# Recognizing a helical surface on cytidylate kinase

On one helical face of cytidylate kinase, methionine, isoleucine and tyrosine side chains lie among glutamates and arginines. The chemical problem for a binder is to cover the nonpolar surface while leaving the neighbouring charges either paired or exposed to water. The binder here is a 69-residue minibinder that presents two helices to the site.

Target sequence: MAKKTITISGLPGSGTTTVAKILAEKLEMKYVNMGEIFREMAEEMKMKLESFEKYCEEHPEIDSEIDRRQEEIMKKGNVIVEGRLSGWIAHLKKLRAFKIWLDCDEKERTRRIVEREGGEIFERKAEMKEREESEERRYRKFYGINIHDKSIYDLVIDTTSIPPEKVVEQILEKIRERREMNPYFK

Starting binder sequence: SNDMATPENERDFQSLKRLVEGFLREARANAGTQAGEEHINAATALVKFRADVLTRARLRELRALLATV

In silico complex, binder last:
């Protein structure tokens, strides 16, 4: 899989990180997490994540620089990029990428997050909703996109009842099919 | 691949430099305030964020700008 870019996106609790790491290991590709990069910037700014998200709403230049780095990473290839916006960036910039969205029911996403991080289901659900709404506002305002529009993805998988290994198997099968039908992904 | 895309790199550097300069101007205009400190932090974070794609000379140039505050 030389010179290929794969993007993996989904709401929190959809299994994106687990799937992306397994896939990167199996394909011997680099793994980049844009959410971690965004959180590292918030820490350098000495801001809580929520405050940094609001700061970015007022300073779109910061988002533009994050997008430039993401675009550079994708152009270099041999990488799996995990990020909520990664598929849309690849689509809008017409970059060569296999774009994946992982769906998962809200109840199951909440359960997975509580299992991983602790806390009460009601509070975690409220936190998830507030963050999702903040991200939706920012994406629409600065990119003009509806994050719920799945039409740009090459593959959408519902992970609610599927273990990560089987999700990876479906991805690998689809990549093989695409490679046979579209050599430019080779 | 396009690992050696020089025109995009120069345009991106000048864009980044202007952004850093802009935040530093706002920081100086708001010196001693929380807003001024936030603008210093933003300029610093941006330079750190893009350091891996900058030549040593360009990184030194941006760090010199940061040192003015």
């Amino acid at each position: 899989m030389a010179k290929k870019t794969i993007t993996i996106s989904g709401l929190p609790g959809s299994g994106t990180t687990t799937v992306a790491k397994i896939l990167a290991e199996k394909l011997e590709m680099k793994y980049v997490n844009m959410g971690e990069i965004f959180r590292e910037m918030a820490e350098e700014m000495k801001m809580k994540l929520e405050s940094f998200e609001k700061y970015c709403e007022e300073h779109p230049e910061i988002d533009s620089e994050i997008d430039r780095r993401q675009e550079e990473i994708m152009k270099k290839g041999n990488v799996i990029v995990e990020g909520r916006l990664s598929g849309w960036i690849a689509h809008l910039k017409k970059l060569r990428a296999f774009k994946i969205w992982l769906d998962c029911d809200e109840k199951e996403r909440t359960r997975r997050i509580v299992e991983r991080e602790g806390g009460e289901i009601f509070e975690r659900k409220a936190e998830m909703k507030e963050r999702e709404e903040s991200e939706e506002r920012r994406y629409r305002k600065f990119y003009g996109i509806n994050i719920h529009d799945k039409s740009i993805y090459d593959l959408v998988i519902d992970t609610t009842s599927i273990p990560p290994e089987k999700v990876v198997e479906q991805i690998l099968e689809k990549i093989r099919e695409r490679r046979e039908m579209n050599p430019y992904f080779k | 691949s396009n690992d050696m895309a020089t025109p995009e790199n120069e345009r991106d550097f000048q864009s980044l430099k202007r952004l850093v300069e802009g935040f530093l101007r706002e920081a100086r205009a708001n010196a001693g305030t929380q807003a001024g400190e936030e603008h210093i932090n933003a300029a610093t974070a941006l330079v750190k964020f893009r350091a891996d794609v900058l030549t040593r000379a360009r990184l030194r140039e941006l760090r010199a700008l940061l040192a003015t505050v």

All structures and binding effects described here are predicted by computation, not measured. Each variant is made from the best design so far and compared with it.

## The methionine and isoleucine surface

The first variant puts glutamate in place of Asn41, a residue on the binder's second helix that rests against target Met45 and hydrogen-bonds to its backbone. It is predicted to bind far worse, and no reliable bound arrangement emerges. Glutamate cannot donate a hydrogen bond as the amide can, and its charge may be unwelcome near target Glu44.

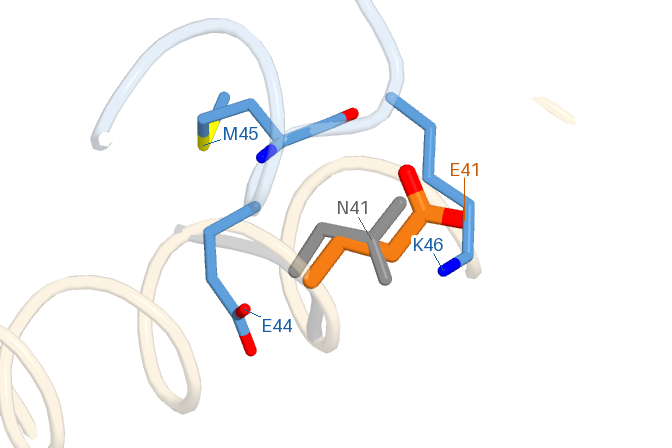
Glutamate in place of Asn41, overlaid on the earlier pose near target Glu44, Met45 and Lys46, with the old side chain gray, the new one orange and target residues blue. The close-ups each come from a single predicted structure, whose polar contacts are dashed; only those that persist from model to model count as bonds in the text.

On the first helix, alanine takes the place of Phe23, whose ring lies against target Tyr55, His59 and Ile62. The predicted effect is negative. The binder's position becomes uncertain, plausibly because a methyl group covers little of the surface that the ring buries.

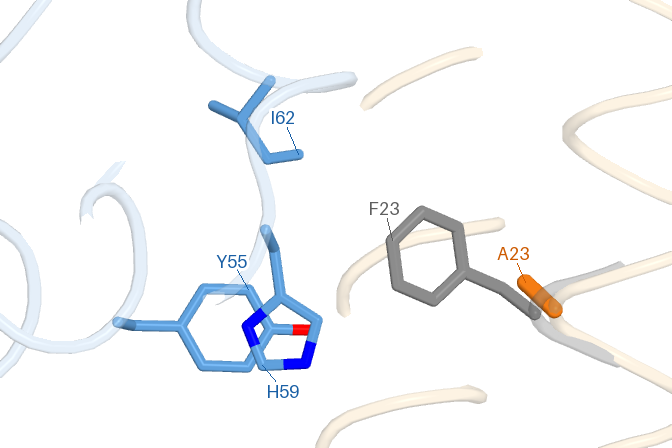
Alanine in place of Phe23, with target Tyr55, His59 and Ile62.

Next comes leucine in place of Phe49, which reaches from the second helix to target Ile37, Met41, Ile66 and Arg69 and makes a backbone hydrogen bond with that arginine. The modelled interface improves, and the substitution is carried forward. Leucine trades target Ile37 for Glu65 and preserves the other interactions. A smaller, more flexible hydrocarbon may fit more comfortably here than a rigid ring.

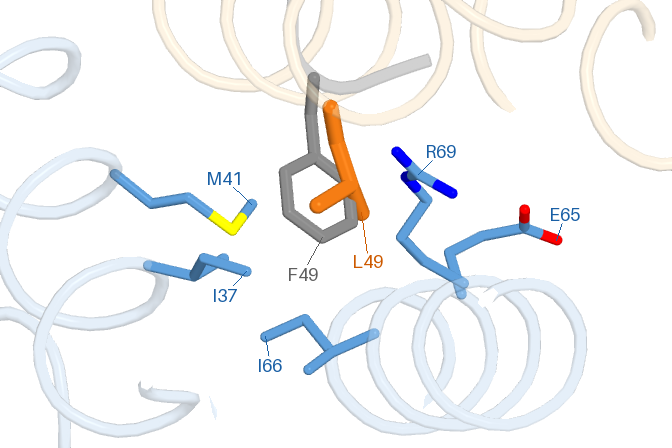
Leucine in place of Phe49, with target Ile37, Met41, Glu65, Ile66 and Arg69.

## Around target Glu44 and Glu65

Aspartate goes in place of Lys48, a second-helix residue that lies along target Glu44 and forms a salt bridge with it. This variant is expected to be a much weaker binder. It has no dependable placement, probably because an attractive ion pair gives way to neighbouring negative charges.

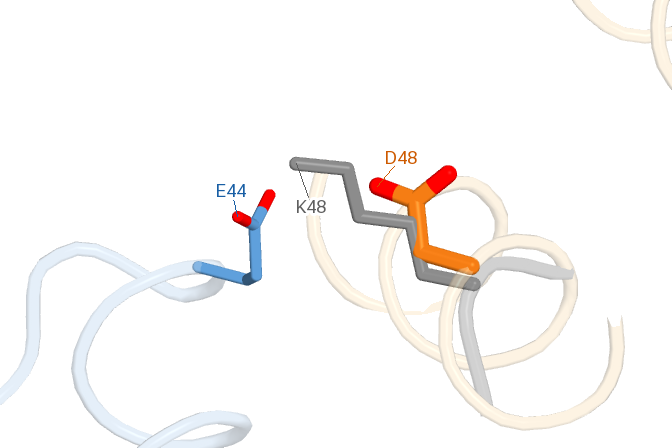
Aspartate in place of Lys48, overlaid on the earlier pose beside target Glu44.

One variant combines isoleucine in place of Leu49 with lysine in place of Arg50. The leucine contacts target Met41, Glu65, Ile66 and Arg69, while the arginine forms salt bridges with target Glu65 and Glu72. The modelled interface deteriorates sharply, leaving no well-defined complex. Isoleucine's branch near the backbone may fit poorly, or lysine may fail to span both carboxylates, but the effects cannot be separated.

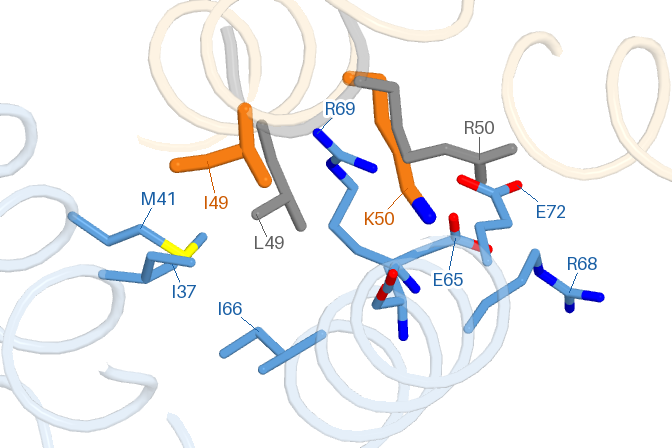
Isoleucine and lysine in place of Leu49 and Arg50, overlaid on the earlier pose near target Met41, Glu65, Arg69 and Glu72.

Arginine is placed on the first helix instead of Leu16, which only grazes target Glu65. The predicted effect is strongly negative, and the binder finds no settled position. So slight a contact does not explain the loss, especially as arginine could in principle pair with glutamate.

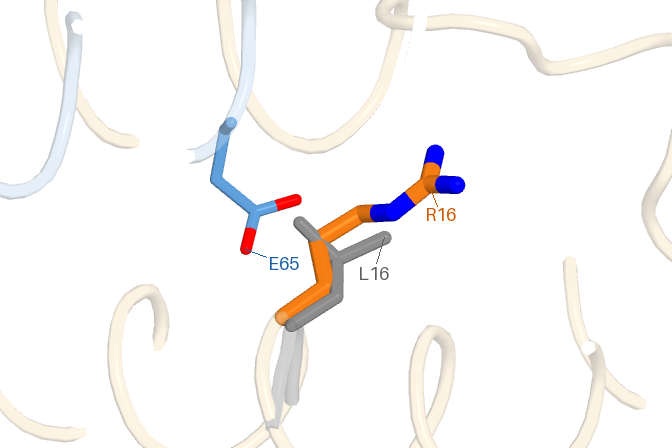
Arginine in place of Leu16, overlaid on the earlier pose beside target Glu65.

Asparagine in place of Lys48 exchanges the salt-bridge partner of target Glu44 for a neutral amide. The variant is predicted to bind far worse, with no trustworthy pose. Since a neutral replacement suffers as the acidic one does, the lysine's positive charge and reach probably matter in themselves.

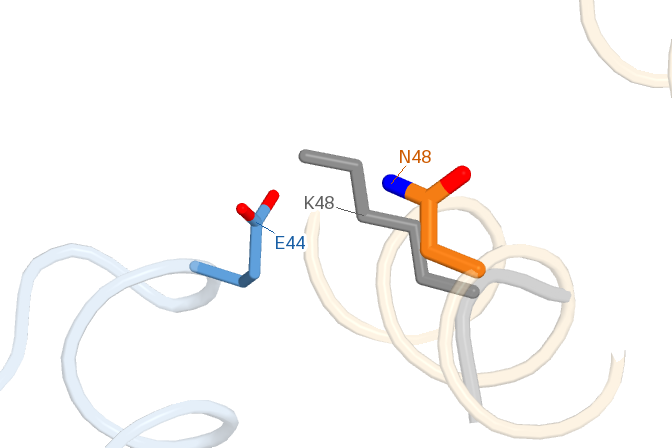
Asparagine in place of Lys48, overlaid on the earlier pose beside target Glu44.

Histidine in place of Leu19 is paired with lysine in place of Leu46. Leu19, on the first helix, touches target Glu61 and Glu65, and Leu46, on the second, touches target Ile62 and Glu65. The result is expected to be a far weaker binder, and its contacts cannot be assigned with confidence. Burying a charge against target Ile62 could be costly, although this variant isolates neither substitution.

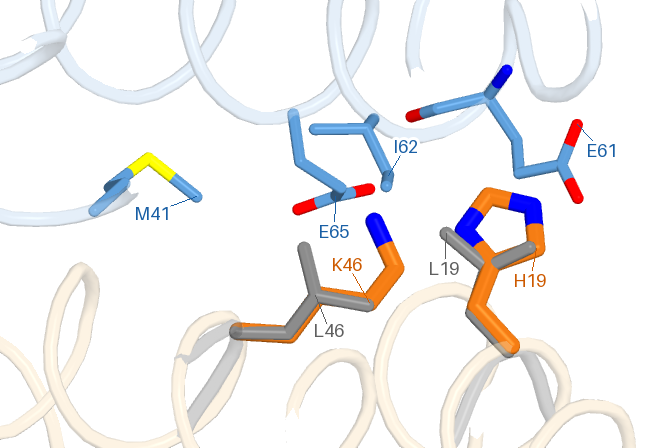
Histidine and lysine in place of Leu19 and Leu46, overlaid on the earlier pose near target Met41, Glu61, Ile62 and Glu65.

## Along the binder's first helix

Threonine stands in for Phe23, which in the best design so far meets target His59, Glu61 and Ile62. The modelled interface deteriorates greatly. Threonine makes no lasting contact with the target, suggesting, as alanine does, that a short side chain cannot replace the ring.

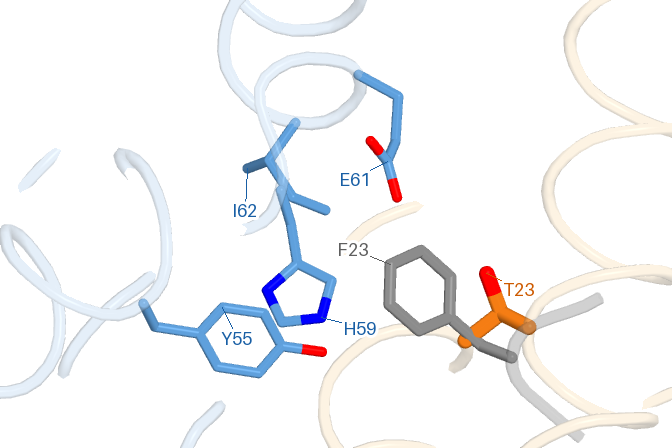
Threonine in place of Phe23, with target Tyr55, His59, Glu61 and Ile62.

Glutamine in place of Ser15 comes together with asparagine in place of Thr44 on the second helix. The old residues only brush target Glu65 and Glu44, respectively. This variant is predicted to bind better, and both substitutions are kept. Gln15 hydrogen-bonds to target Arg68, while Asn44 remains at the margin. Glutamine's longer reach may contribute, but the gain belongs to the pair.

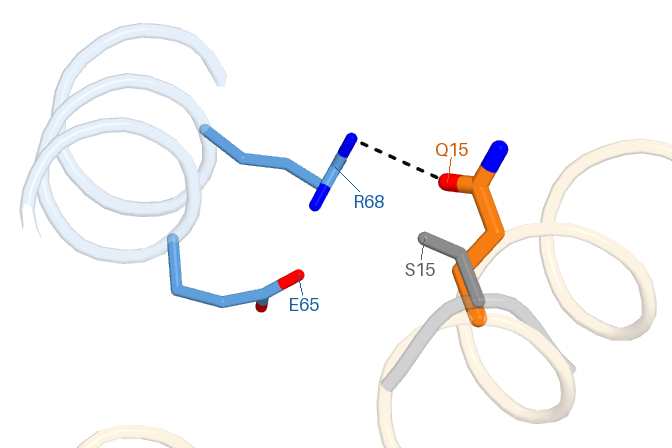
Glutamine in place of Ser15, with target Glu65 and Arg68.

Histidine in place of Leu19 now appears alone, where the leucine lies against target Glu61 and Glu65. The predicted effect is positive, making this the best design so far. His19 retains both contacts and adds a hydrogen bond to target Glu65, so a polar donor seems to suit this acidic patch. Elsewhere, binder Leu16 settles against target Glu65, and binder Asn41 loses its hydrogen bond to target Met45. The result also points to Lys46 as the likely liability in the earlier pairing, though the background differs.

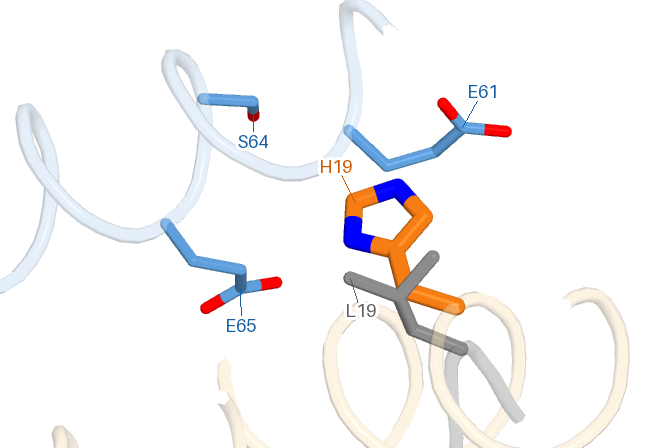
Histidine in place of Leu19, with target Glu61, Ser64 and Glu65.

## The aromatic edge at target Tyr55

Tyrosine replaces His39, a second-helix residue that touches target Tyr55 and hydrogen-bonds to it. The variant is predicted to bind much worse and lacks a convincing bound geometry. The larger ring may crowd the site or hold its hydroxyl too far out to reproduce the bond.

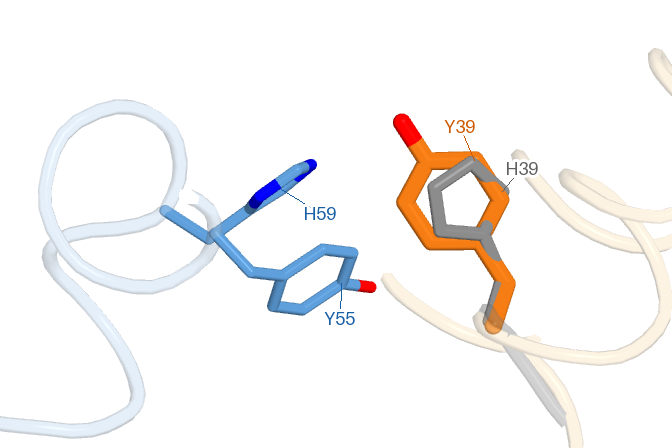
Tyrosine in place of His39, overlaid on the earlier pose near target Tyr55 and His59.

Histidine in place of Phe23 changes the ring that now contacts target Tyr55, His59, Glu61 and Ile62. The predicted effect is large and negative. The binder adopts a different pose, with His23 lying against target Lys141 and hydrogen-bonding to its backbone. Taken with alanine and threonine, this suggests that the original site prefers a ring that is both large and nonpolar.

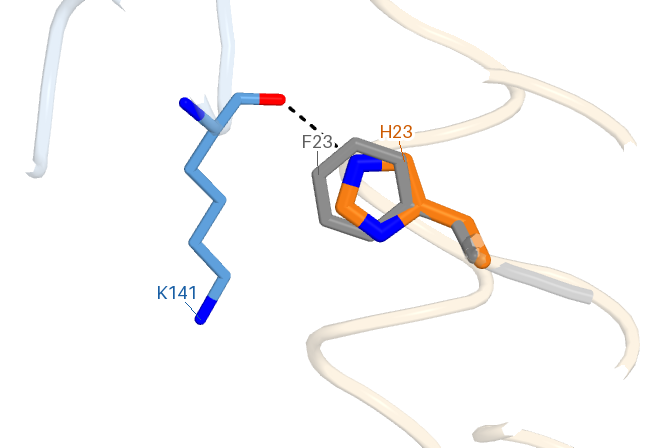
Histidine in place of Phe23 beside target Lys141, with the old binder overlaid on the new pose.

## The target helix from Glu61 to Arg69

Leucine in place of Gln15 accompanies tyrosine in place of Leu49. At this stage Gln15 only skims target Ser64, Glu65 and Arg68, whereas Leu49 sits among target Met41, Glu65, Ile66 and Arg69. The modelled interface deteriorates severely, and no clear docking arrangement remains. A bulky, hydroxyl-bearing ring may be awkward where leucine outranks phenylalanine, but the other substitution could share the blame.

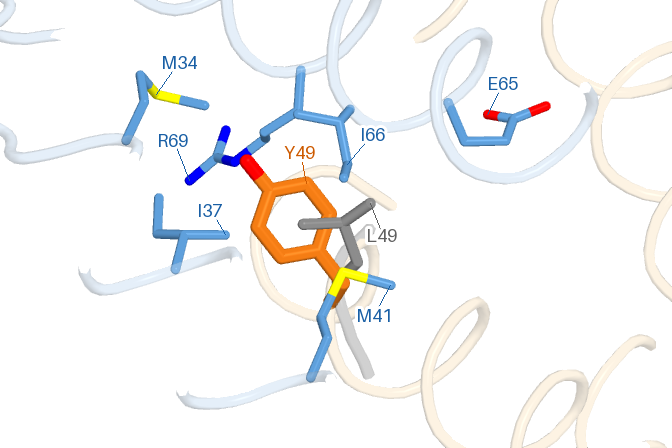
Tyrosine in place of Leu49, overlaid on the earlier pose near target Met34, Ile37, Met41, Ile66 and Arg69.

Histidine in place of Gln15 alters just the light contact with target Ser64, Glu65 and Arg68. The predicted effect is about neutral. His15 makes only glancing contact with target Glu65 and Arg68, consistent with a peripheral position that accepts either polar side chain. Gln15 stays.

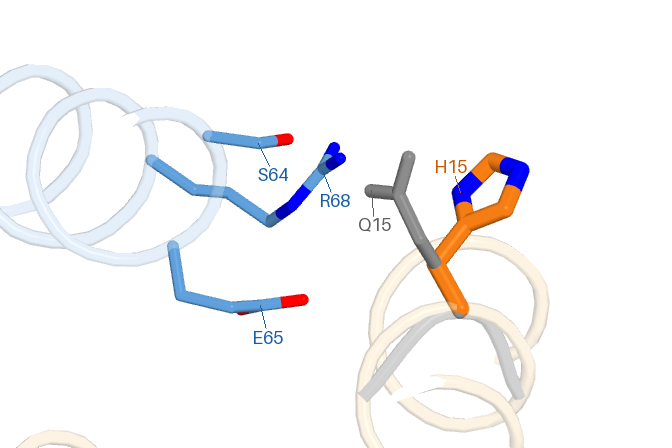
Histidine in place of Gln15, with target Ser64, Glu65 and Arg68.

Asparagine takes the place of His19, which contacts target Glu61 and Glu65 and hydrogen-bonds to the latter. This variant is expected to bind about equally well, and His19 is retained. Asn19 keeps the contact with target Glu61 and the bond to Glu65, suggesting that hydrogen bonding matters more here than the ring.

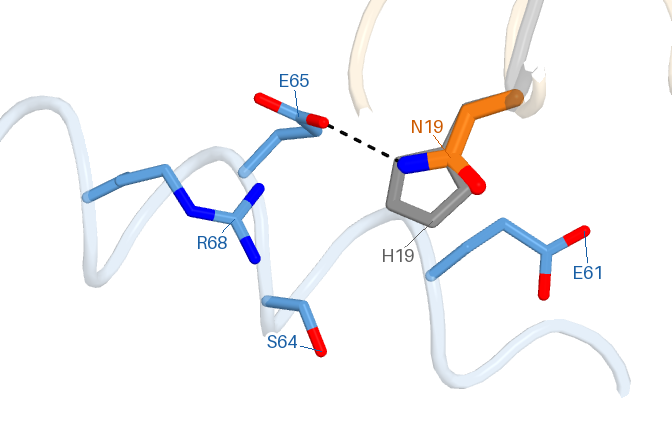
Asparagine in place of His19, with target Glu61, Ser64, Glu65 and Arg68.

Lysine goes in place of Leu49, the side chain lodged among target Met41, Glu65, Ile66 and Arg69. The variant is expected to be a much weaker binder and cannot be placed reliably. Although target Glu65 is close, the likely cost is stripping water from a charge beside nonpolar residues and an arginine.

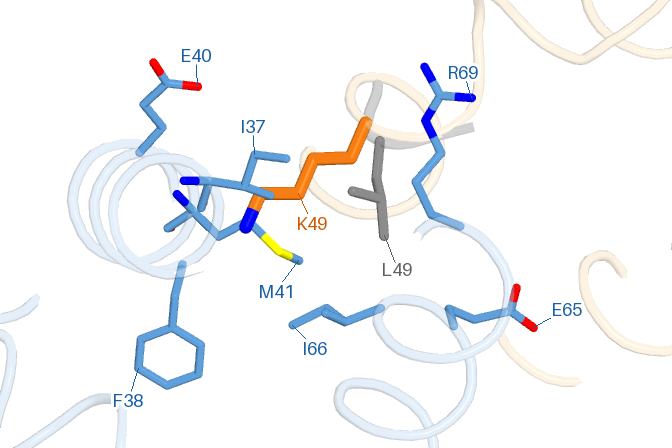
Lysine in place of Leu49, overlaid on the earlier pose near target Ile37, Met41, Glu65, Ile66 and Arg69.

## The interface as a whole

The best design overall carries Gln15, His19, Asn44 and Leu49. It is predicted to bind far better than the starting design, and its interface is modelled with confidence.

Final binder sequence: SNDMATPENERDFQQLKRHVEGFLREARANAGTQAGEEHINAANALVKLRADVLTRARLRELRALLATV

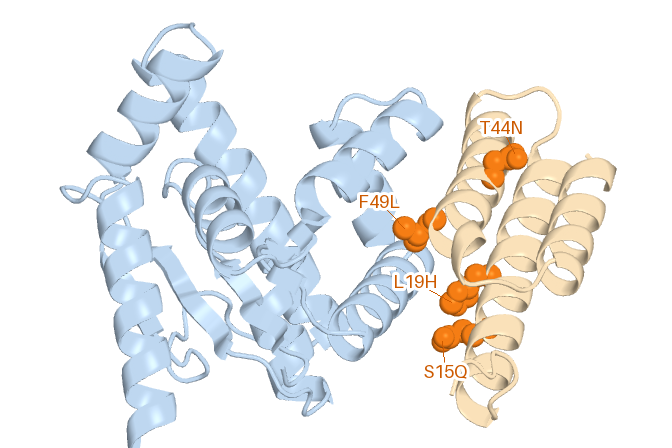
The whole final complex, with the target pale blue, the binder pale orange and the side chains that differ from the start as orange spheres.

The predictions favor a binder with nonpolar anchors of particular shapes: phenylalanine at position 23, against target Tyr55 and Ile62, and leucine at 49, against target Met41 and Ile66. Around these they favor Lys48 opposite target Glu44, His39 beside target Tyr55, Asn41 on target Met45, and a hydrogen-bond donor such as histidine or asparagine at 19, facing target Glu65. Binder position 15 accepts glutamine or histidine. Keeping binder Leu46 and Arg50 also looks prudent, although that evidence comes only from paired substitutions.

The choices to avoid in the binder, on these predictions, are small or polar residues at 23, lysine at 49, glutamate at 41, tyrosine at 39, arginine at 16, and loss of the long, positively charged side chain at 48.